The target is a bacterial ATP-binding protein, or possibly one domain of it.

Its sequence: MEESLSRTLPKVEEREEEQQQGQNLKKLAIIMRGLPGSGKSRWVDEFIGSQTLEVAMSIRSKGYFSTDSLFYVGDEYRFDTKRLAEFHQRNLSGFIHALSVSQPLVICDNTNMAYWELMAYEAAAKALGYQVRMVLMGEPRDPDHQVVCAKRNNHNVPLAQIQRMAKQFEAC

The site is a largely helical surface. Leu92, Ile96, Met119 and the small alanines at 120, 123 and 124 form a nonpolar stretch beside the aromatic Tyr115 and Trp116, while Arg164, Lys167, Gln168 and Glu170 provide a polar edge.

The starting minibinder: SRFDRPPRGEQQRFLAGLFARLRDAGDDEEGKARAMRALRRWFKRNERLTELIEADDEREERRRGGRR

This is the structural model for those sequences.
Amino acid sequence: MEESLSRTLPKVEEREEEQQQGQNLKKLAIIMRGLPGSGKSRWVDEFIGSQTLEVAMSIRSKGYFSTDSLFYVGDEYRFDTKRLAEFHQRNLSGFIHALSVSQPLVICDNTNMAYWELMAYEAAAKALGYQVRMVLMGEPRDPDHQVVCAKRNNHNVPLAQIQRMAKQFEAC
Amino acid sequence: SRFDRPPRGEQQRFLAGLFARLRDAGDDEEGKARAMRALRRWFKRNERLTELIEADDEREERRRGGRR
Repeated sequence: MEESLSRTLPKVEEREEEQQQGQNLKKLAIIMRGLPGSGKSRWVDEFIGSQTLEVAMSIRSKGYFSTDSLFYVGDEYRFDTKRLAEFHQRNLSGFIHALSVSQPLVICDNTNMAYWELMAYEAAAKALGYQVRMVLMGEPRDPDHQVVCAKRNNHNVPLAQIQRMAKQFEAC
Repeated sequence: SRFDRPPRGEQQRFLAGLFARLRDAGDDEEGKARAMRALRRWFKRNERLTELIEADDEREERRRGGRR
């Protein structure tokens, strides 16, 4: 019996990821930034899925905010430019409410290329005592990245529109 | 240019004041409604500026021969 050999087998350490995710018990507001098709939604899904079950359920039901989600009627995405300002205000109002009731983790999942698009979320979170973390997906000014985004996005946003959004990018 | 948004500091002070009013409103539902309307106007103005910039860029591209 070679028990001593089994003792030397490598172990996978998982505590560092749990410890970093445990820091989410500090009041944290995550502001996503990225072109349509840049991988923001996948990053968010993986982040939420890496939390404990209780935290993940809380974020999905009470802590996730995307202006795009307000354009759905059932499963159908119905974009309407005339309602964009209204829906941005609604999304922000929900985000503010979550902050006001001390939701431990809140996420704004918008493109947020221009600083004005995220300013209100940042300002609200700071005013209510949250740490703000911005997560930028990809390289918005890189033409190759823009082409990938145009091919990948789920709302048939054409390359020309991706390029216009990219022109609005402001490094914070 | 005429399409530039207000300076960042001016917009930050506007938002900070707005959130202070919302935080301090208590039962003042009319005050809350006024603050939320101000937020909606702020979004609308900024979205309008974006639209104007995009329209101007499209006209400039046509004058240079455009893209396919």

This 68-residue binder meets the site mainly through two helices. Everything said here about structure and binding comes from computational prediction, with nothing measured. Each variant is built on the best design so far, called the template, and is compared with it.

The first variant changes binder Gln12 to Trp, Glu47 to Met and Arg67 to Ser. Gln12 hydrogen-bonds to target Tyr115, Glu47 hydrogen-bonds to target His88 and the Ala85 backbone, and Arg67 has no steady partner. The variant's predicted affinity decreases sharply. No reliable binding arrangement emerges, perhaps because the two hydrophobic replacements cannot reproduce those hydrogen bonds.

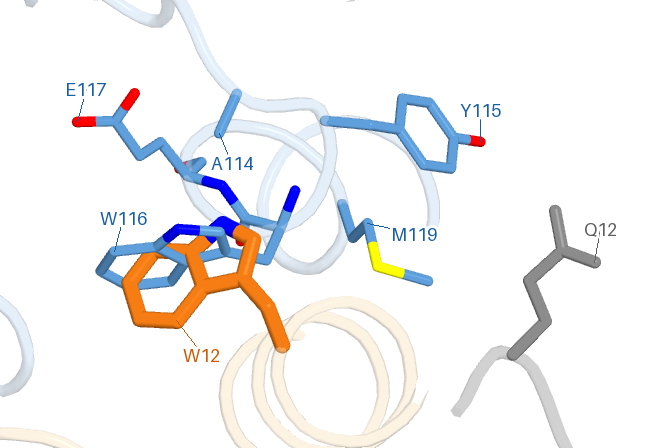
Gln12 to Trp near target Tyr115, Trp116 and Met119, with the variant overlaid on the template's pose, the old side chain gray, the new one orange and target residues blue. These views use one predicted model apiece and draw its polar contacts as dashes; the discussion ignores those that don't recur across predictions.

Next come Lys44 to Gly and Glu47 to Leu. Lys44 only grazes target Ala85, while Glu47, besides its hydrogen bonds, lies against Leu84, Ala85 and Trp116. In predicted binding, the template has a large advantage. The variant cannot be placed with confidence. Leucine cannot make the glutamate's hydrogen bonds and glycine tends to loosen a helix, so either could be responsible.

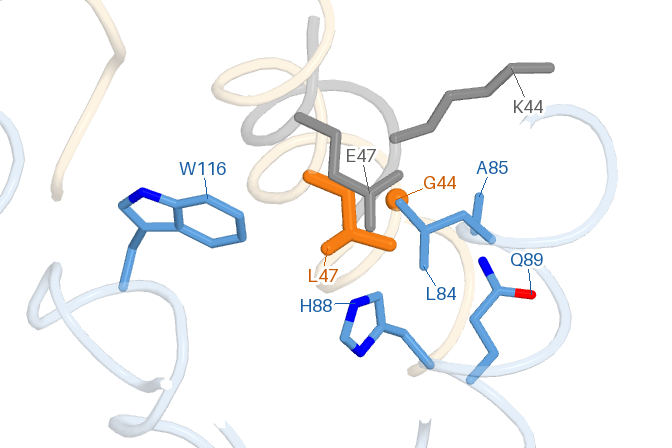
Glu47 to Leu and Lys44 to Gly beside target Ala85, His88 and Trp116.

Arg40 to Tyr and Asn46 to Leu alter binder residues that rest on target Gln89 and Trp116, respectively. For modelled binding, the pair is very harmful. With no trustworthy pose, the contacts cannot show which substitution is at fault.

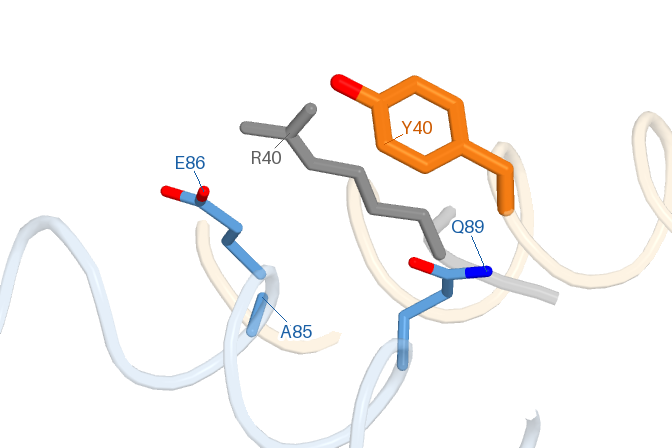
Arg40 to Tyr near target Ala85, Glu86 and Gln89.

Another variant combines Arg5 to Ala, Gln12 to Phe and Glu58 to Lys. Arg5 leans on target Trp116, Gln12 bonds to Tyr115, and Glu58 forms a salt bridge with Arg164. These substitutions are expected to weaken binding, so the starting design remains the template. The pose is uncertain, but losing a hydrogen bond and putting a positive charge near an arginine are plausible costs.

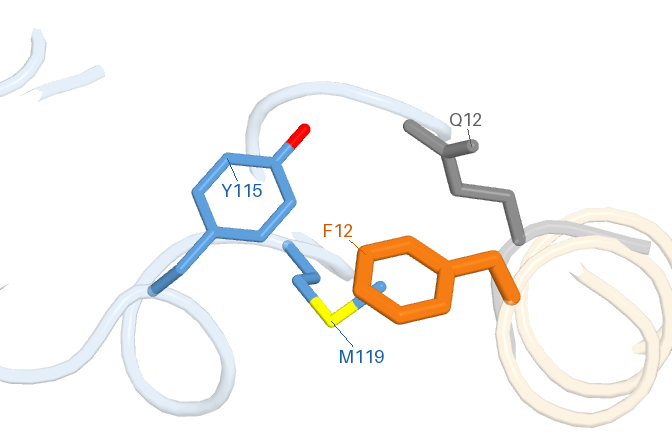
Gln12 to Phe beside target Tyr115 and Met119, with the variant overlaid on the template's pose.

Now take Phe43 to Met, Asn46 to Leu and Glu54 to Asp, all in the binder's second helix. Phe43 touches target Ala85, His88, Leu92 and Trp116, Asn46 touches Trp116, and Glu54 touches Arg164. Predicted affinity increases greatly, and this variant becomes the template.

The binder shifts, setting Met43 against target His88, Gln89 and Leu92 and Leu46 against Trp116, while Asp54 just brushes Gln168. In the first helix, Gln12 now nestles against target Tyr115, Leu15 reaches Ala123, and Arg23 hydrogen-bonds to the Ala127 backbone. Leucine plausibly suits the tryptophan ring, and flexible methionine may let both helices settle. Yet Leu46 also appeared in the poorly ranked Tyr40 variant, so the credit belongs to the combination.

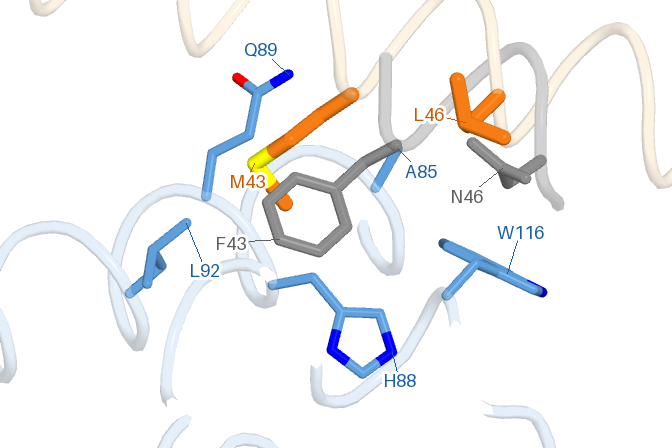
Phe43 to Met and Asn46 to Leu with target His88, Gln89, Leu92 and Trp116.

On this template, Phe19 to His is paired with Glu61 to Trp. Phe19 covers target Ile96, Ala120, Ala123 and Ala124, and Glu61 forms a salt bridge with Lys167. The binding prediction strongly favors the template. No convincing complex forms in the model. Histidine is probably too polar for this patch, and tryptophan cannot keep the salt bridge.

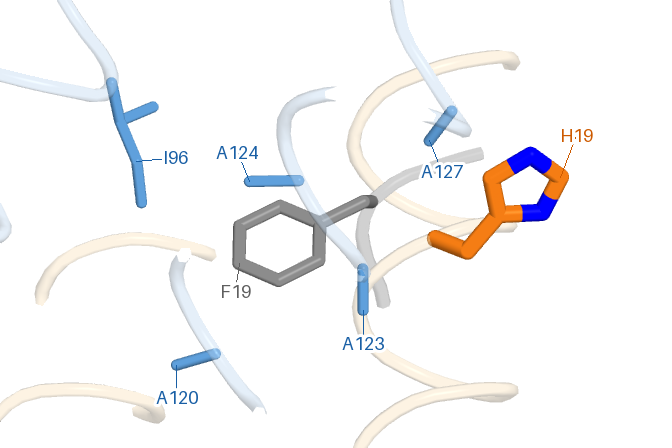
Phe19 to His among target Ile96, Ala120, Ala123 and Ala124.

Phe19 to Arg and Thr50 to Phe change that same binder ring and a threonine lying against target Trp116. Together they are computed to be very harmful to binding. The pose is unresolved, and a likely reason is the cost of burying arginine's charge among nonpolar side chains.

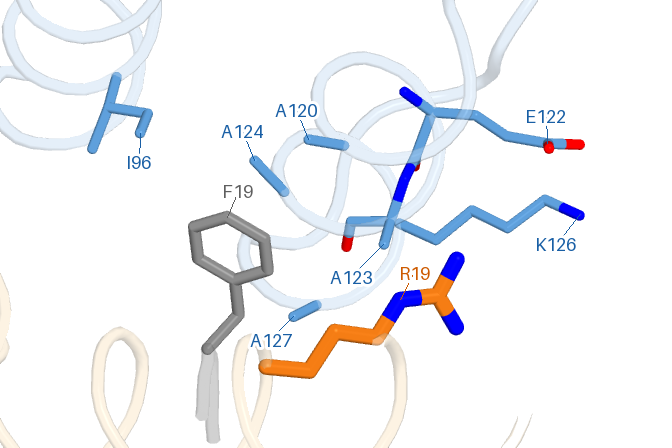
Phe19 to Arg near target Ile96, Ala120, Ala123 and Ala124, with the variant overlaid on the template's pose.

The next substitutions are Arg8 to Leu, Arg23 to Gln and Thr50 to Trp. Arg8 lies on target Tyr115 and pairs with Glu170, Arg23 engages the Ala127 backbone and Leu128, and Thr50 meets Trp116. Adding all three is expected to make binding much weaker. The binder adopts a different pose, with Leu8 on target His88 and Trp116, Gln23 on Lys126 and Ala127, and Trp50 on Gln89, Arg90 and Ser93. The arginines' polar contacts may have helped fix its orientation.

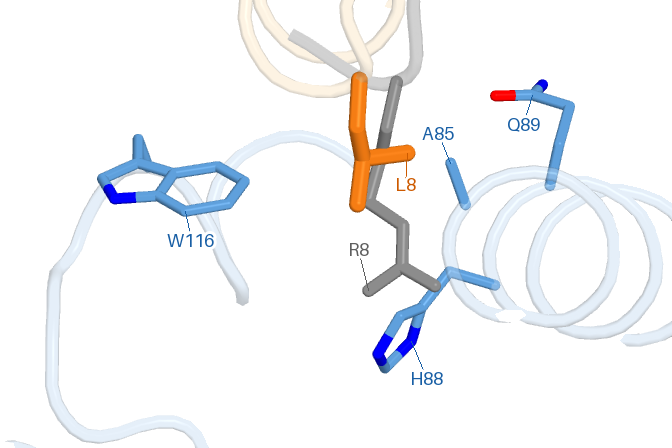
Arg8 to Leu near target His88 and Trp116, with the template overlaid on the variant's pose.

Consider Met43 to Trp with Thr50 to Tyr. Met43 sits against target His88, Gln89 and Leu92, and Thr50 against Trp116. Modelled affinity increases, and both substitutions are carried forward. Trp43 keeps the methionine's partners and adds target Trp116, Glu117 and Tyr121, while Tyr50 stays on Trp116. The broad indole ring seems to fill this space more completely, though the tyrosine may contribute too.

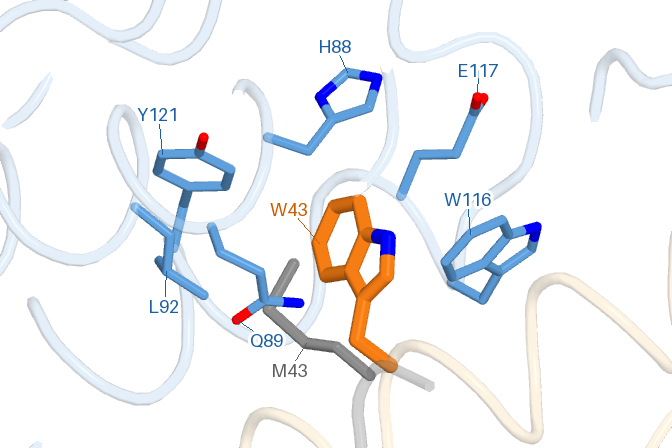
Met43 to Trp among target His88, Gln89, Leu92, Trp116, Glu117 and Tyr121.

Arg8 to Phe and Trp43 to Tyr replace that indole and an arginine that contacts target Tyr115, Glu170 and the Ala171 backbone. In computed binding, the template wins by a wide margin. The variant has no dependable pose. Phenylalanine cannot supply the arginine's polar bonds, and tyrosine may fit the space at binder position 43 less well.

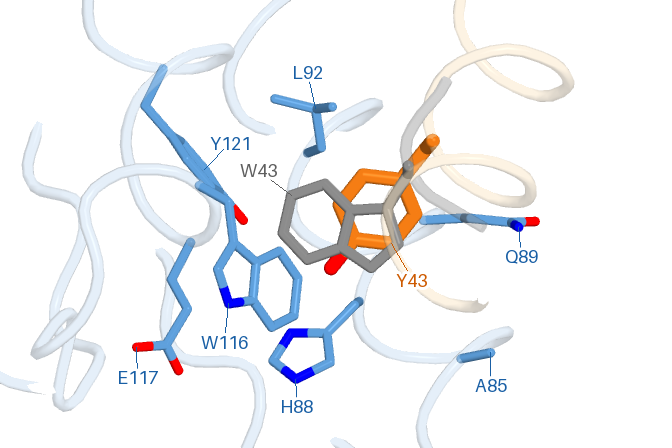
Trp43 to Tyr beside target His88, Leu92, Trp116 and Tyr121.

A further variant carries Gln11 to Leu, Arg23 to Val and Met36 to Leu. Gln11 touches target Met119, Arg23 holds the Ala127 backbone and touches Leu128, and Met36 meets Ser93 and Ile96. The set is predicted to harm binding severely. Its placement is uncertain, but valine cannot make the arginine's hydrogen bond and is less comfortable in a helix, which may explain part of the loss.

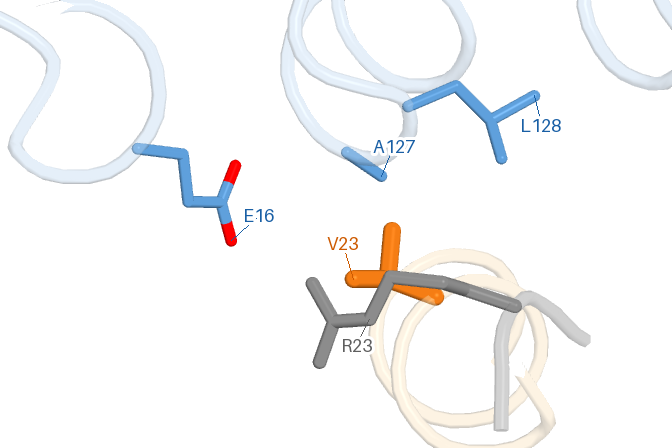
Arg23 to Val near target Ala127 and Leu128.

Phe19 to Ile, Trp43 to Leu and Leu46 to Tyr come next. Phe19 covers the target's alanine patch, Trp43 spans from His88 to Trp116, and Leu46 also touches Trp116. The prediction is for much weaker binding. No clear pose emerges. Two large rings have become smaller branched chains, suggesting that hydrophobicity cannot stand in for shape, although Tyr46 could also crowd its neighbors.

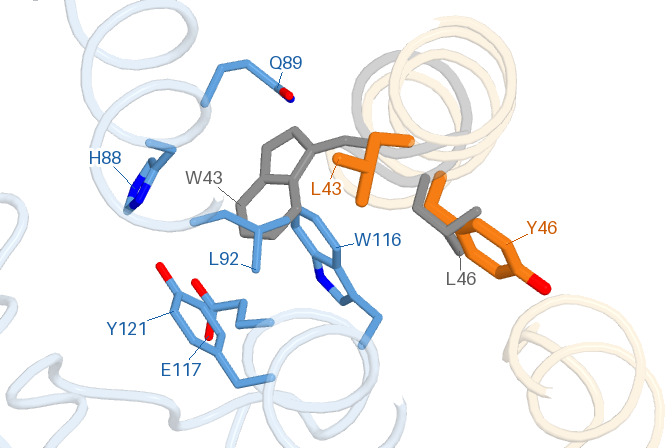
Trp43 to Leu and Leu46 to Tyr near target His88, Leu92 and Trp116, with the variant overlaid on the template's pose.

Another combination is Leu15 to Lys, Glu47 to Tyr and Tyr50 to Met. Leu15 rests on target Met119, Ala120 and Ala123, and the other two on Trp116. Predicted affinity falls steeply. In a shifted pose, Lys15 bonds to target Tyr115 and Glu122 but lies near the like charge of Lys126. Tyr47 meets Ala85, His88 and Trp116, and Met50 stays on Trp116. Binder Phe19 slides off target Ile96 and Ala120 toward Lys126 and Ala127, so the new polar bonds may come at the expense of central packing.

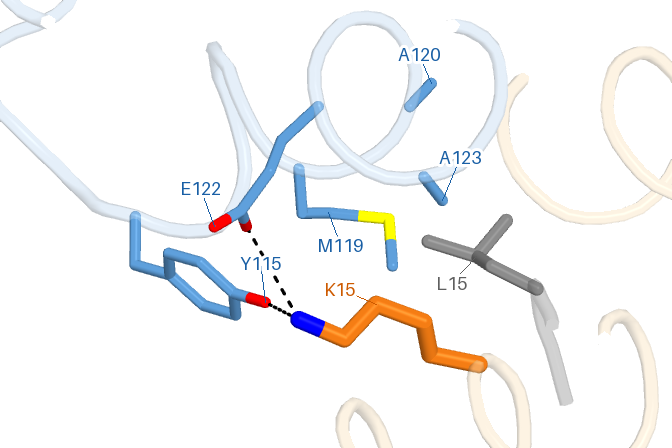
Leu15 to Lys beside target Tyr115, Met119, Glu122 and Ala123.

Now the substitutions are Asp4 to Lys, Leu22 to Tyr and Asp54 to Glu. Asp4 has no lasting contact, Leu22 scarcely reaches target Ile96, and Asp54 hydrogen-bonds to Gln168. The advantage in predicted binding goes to the variant, which becomes the template. Tyr22 lies against target Ile96, Ser100 and Leu128, while Lys4 remains free and Glu54 only skims Arg164 and Gln168. The tyrosine's longer reach is the likeliest explanation, though it is not tested alone.

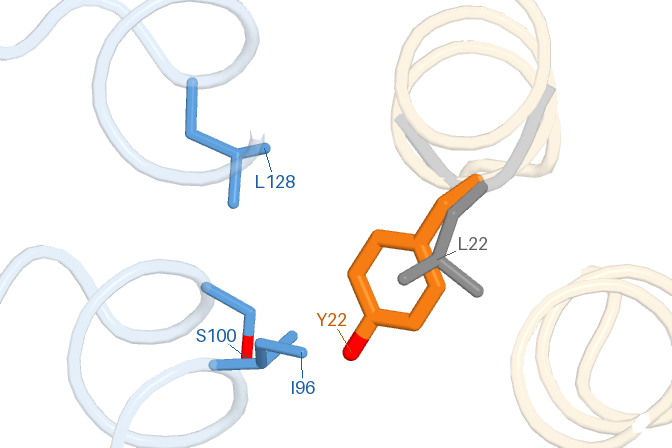
Leu22 to Tyr with target Ile96, Ser100 and Leu128.

Gln11 to Tyr, Phe19 to Met and Glu54 to His alter the binder's contacts with target Met119, the alanine patch and the polar edge, respectively. Their computed effect on binding is very harmful. Tyr11 hardly meets Met119, and Met19 keeps Ile96, Ala123 and Ala124 but loses Ala120. His54 rests on Gln168 and binder Trp43 picks up Ala120, apparently without making up for looser packing along the first helix.

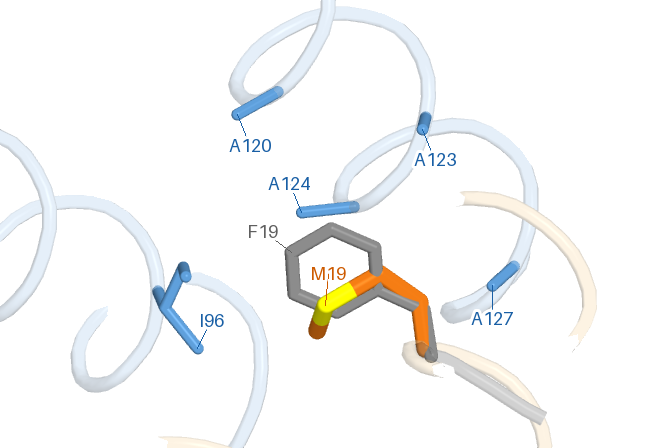
Phe19 to Met among target Ile96, Ala120, Ala123 and Ala124.

Phe19 to Ile and Glu61 to His replace the ring over the target's alanine patch and the partner of its Lys167. This pair is expected to make binding much weaker. Ile19 touches target Ala124, Ala127 and Leu128, leaving Ile96, Ala120 and Ala123. His61 finds no steady partner, and binder Gln12 no longer lies against Tyr115. Poorer coverage of the patch and the missing salt bridge could both contribute.

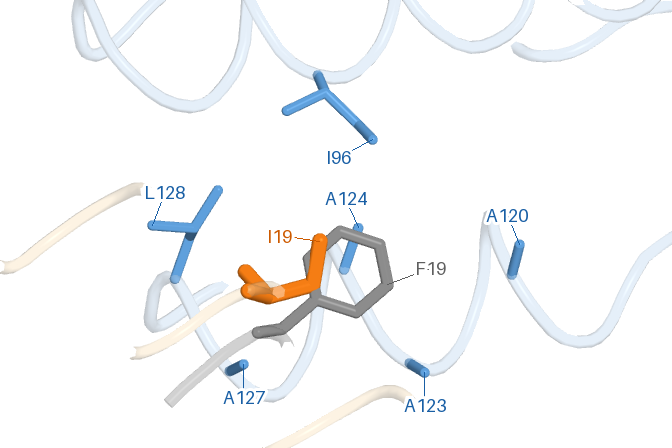
Phe19 to Ile near target Ile96, Ala120, Ala124, Ala127 and Leu128.

The best design overall carries Asp4 to Lys, Leu22 to Tyr, Phe43 to Trp, Asn46 to Leu and Thr50 to Tyr, with position 54 back at its original Glu. It is predicted to bind far better than the start, and its interface is modelled with confidence.

Its sequence: SRFKRPPRGEQQRFLAGLFARYRDAGDDEEGKARAMRALRRWWKRLERLYELIEADDEREERRRGGRR

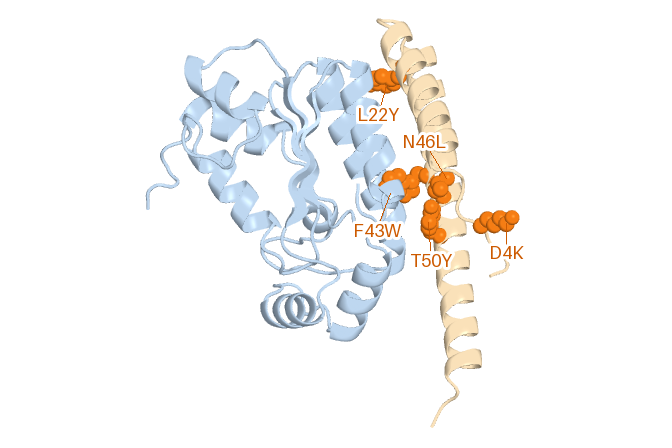
The whole final complex, with the target pale blue, the binder pale orange and side chains that differ from the start shown as orange spheres.

Against this target, the predictions favor a large aromatic anchor on each binder helix: Phe19 over target Ile96 and the alanines, and Trp43 among target His88, Leu92 and Trp116. They favor nonpolar or aromatic support around these anchors, with Leu15 on target Met119, Tyr22 reaching Ile96 and Leu128, and Leu46 and Tyr50 against Trp116. At the margins, the preferred design keeps polar links from binder Arg8 to target Glu170, Gln12 to Tyr115, Arg23 to the Ala127 backbone and Glu61 to Lys167.

The predictions argue against putting charge at binder positions 15 or 19, shrinking Trp43, replacing Glu47, or trading those polar links for hydrophobic side chains. Every variant that replaces Phe19, whether with His, Arg, Ile or Met, ranks far lower. Because substitutions always come in groups, these preferences are best supported where the same pattern recurs across variants.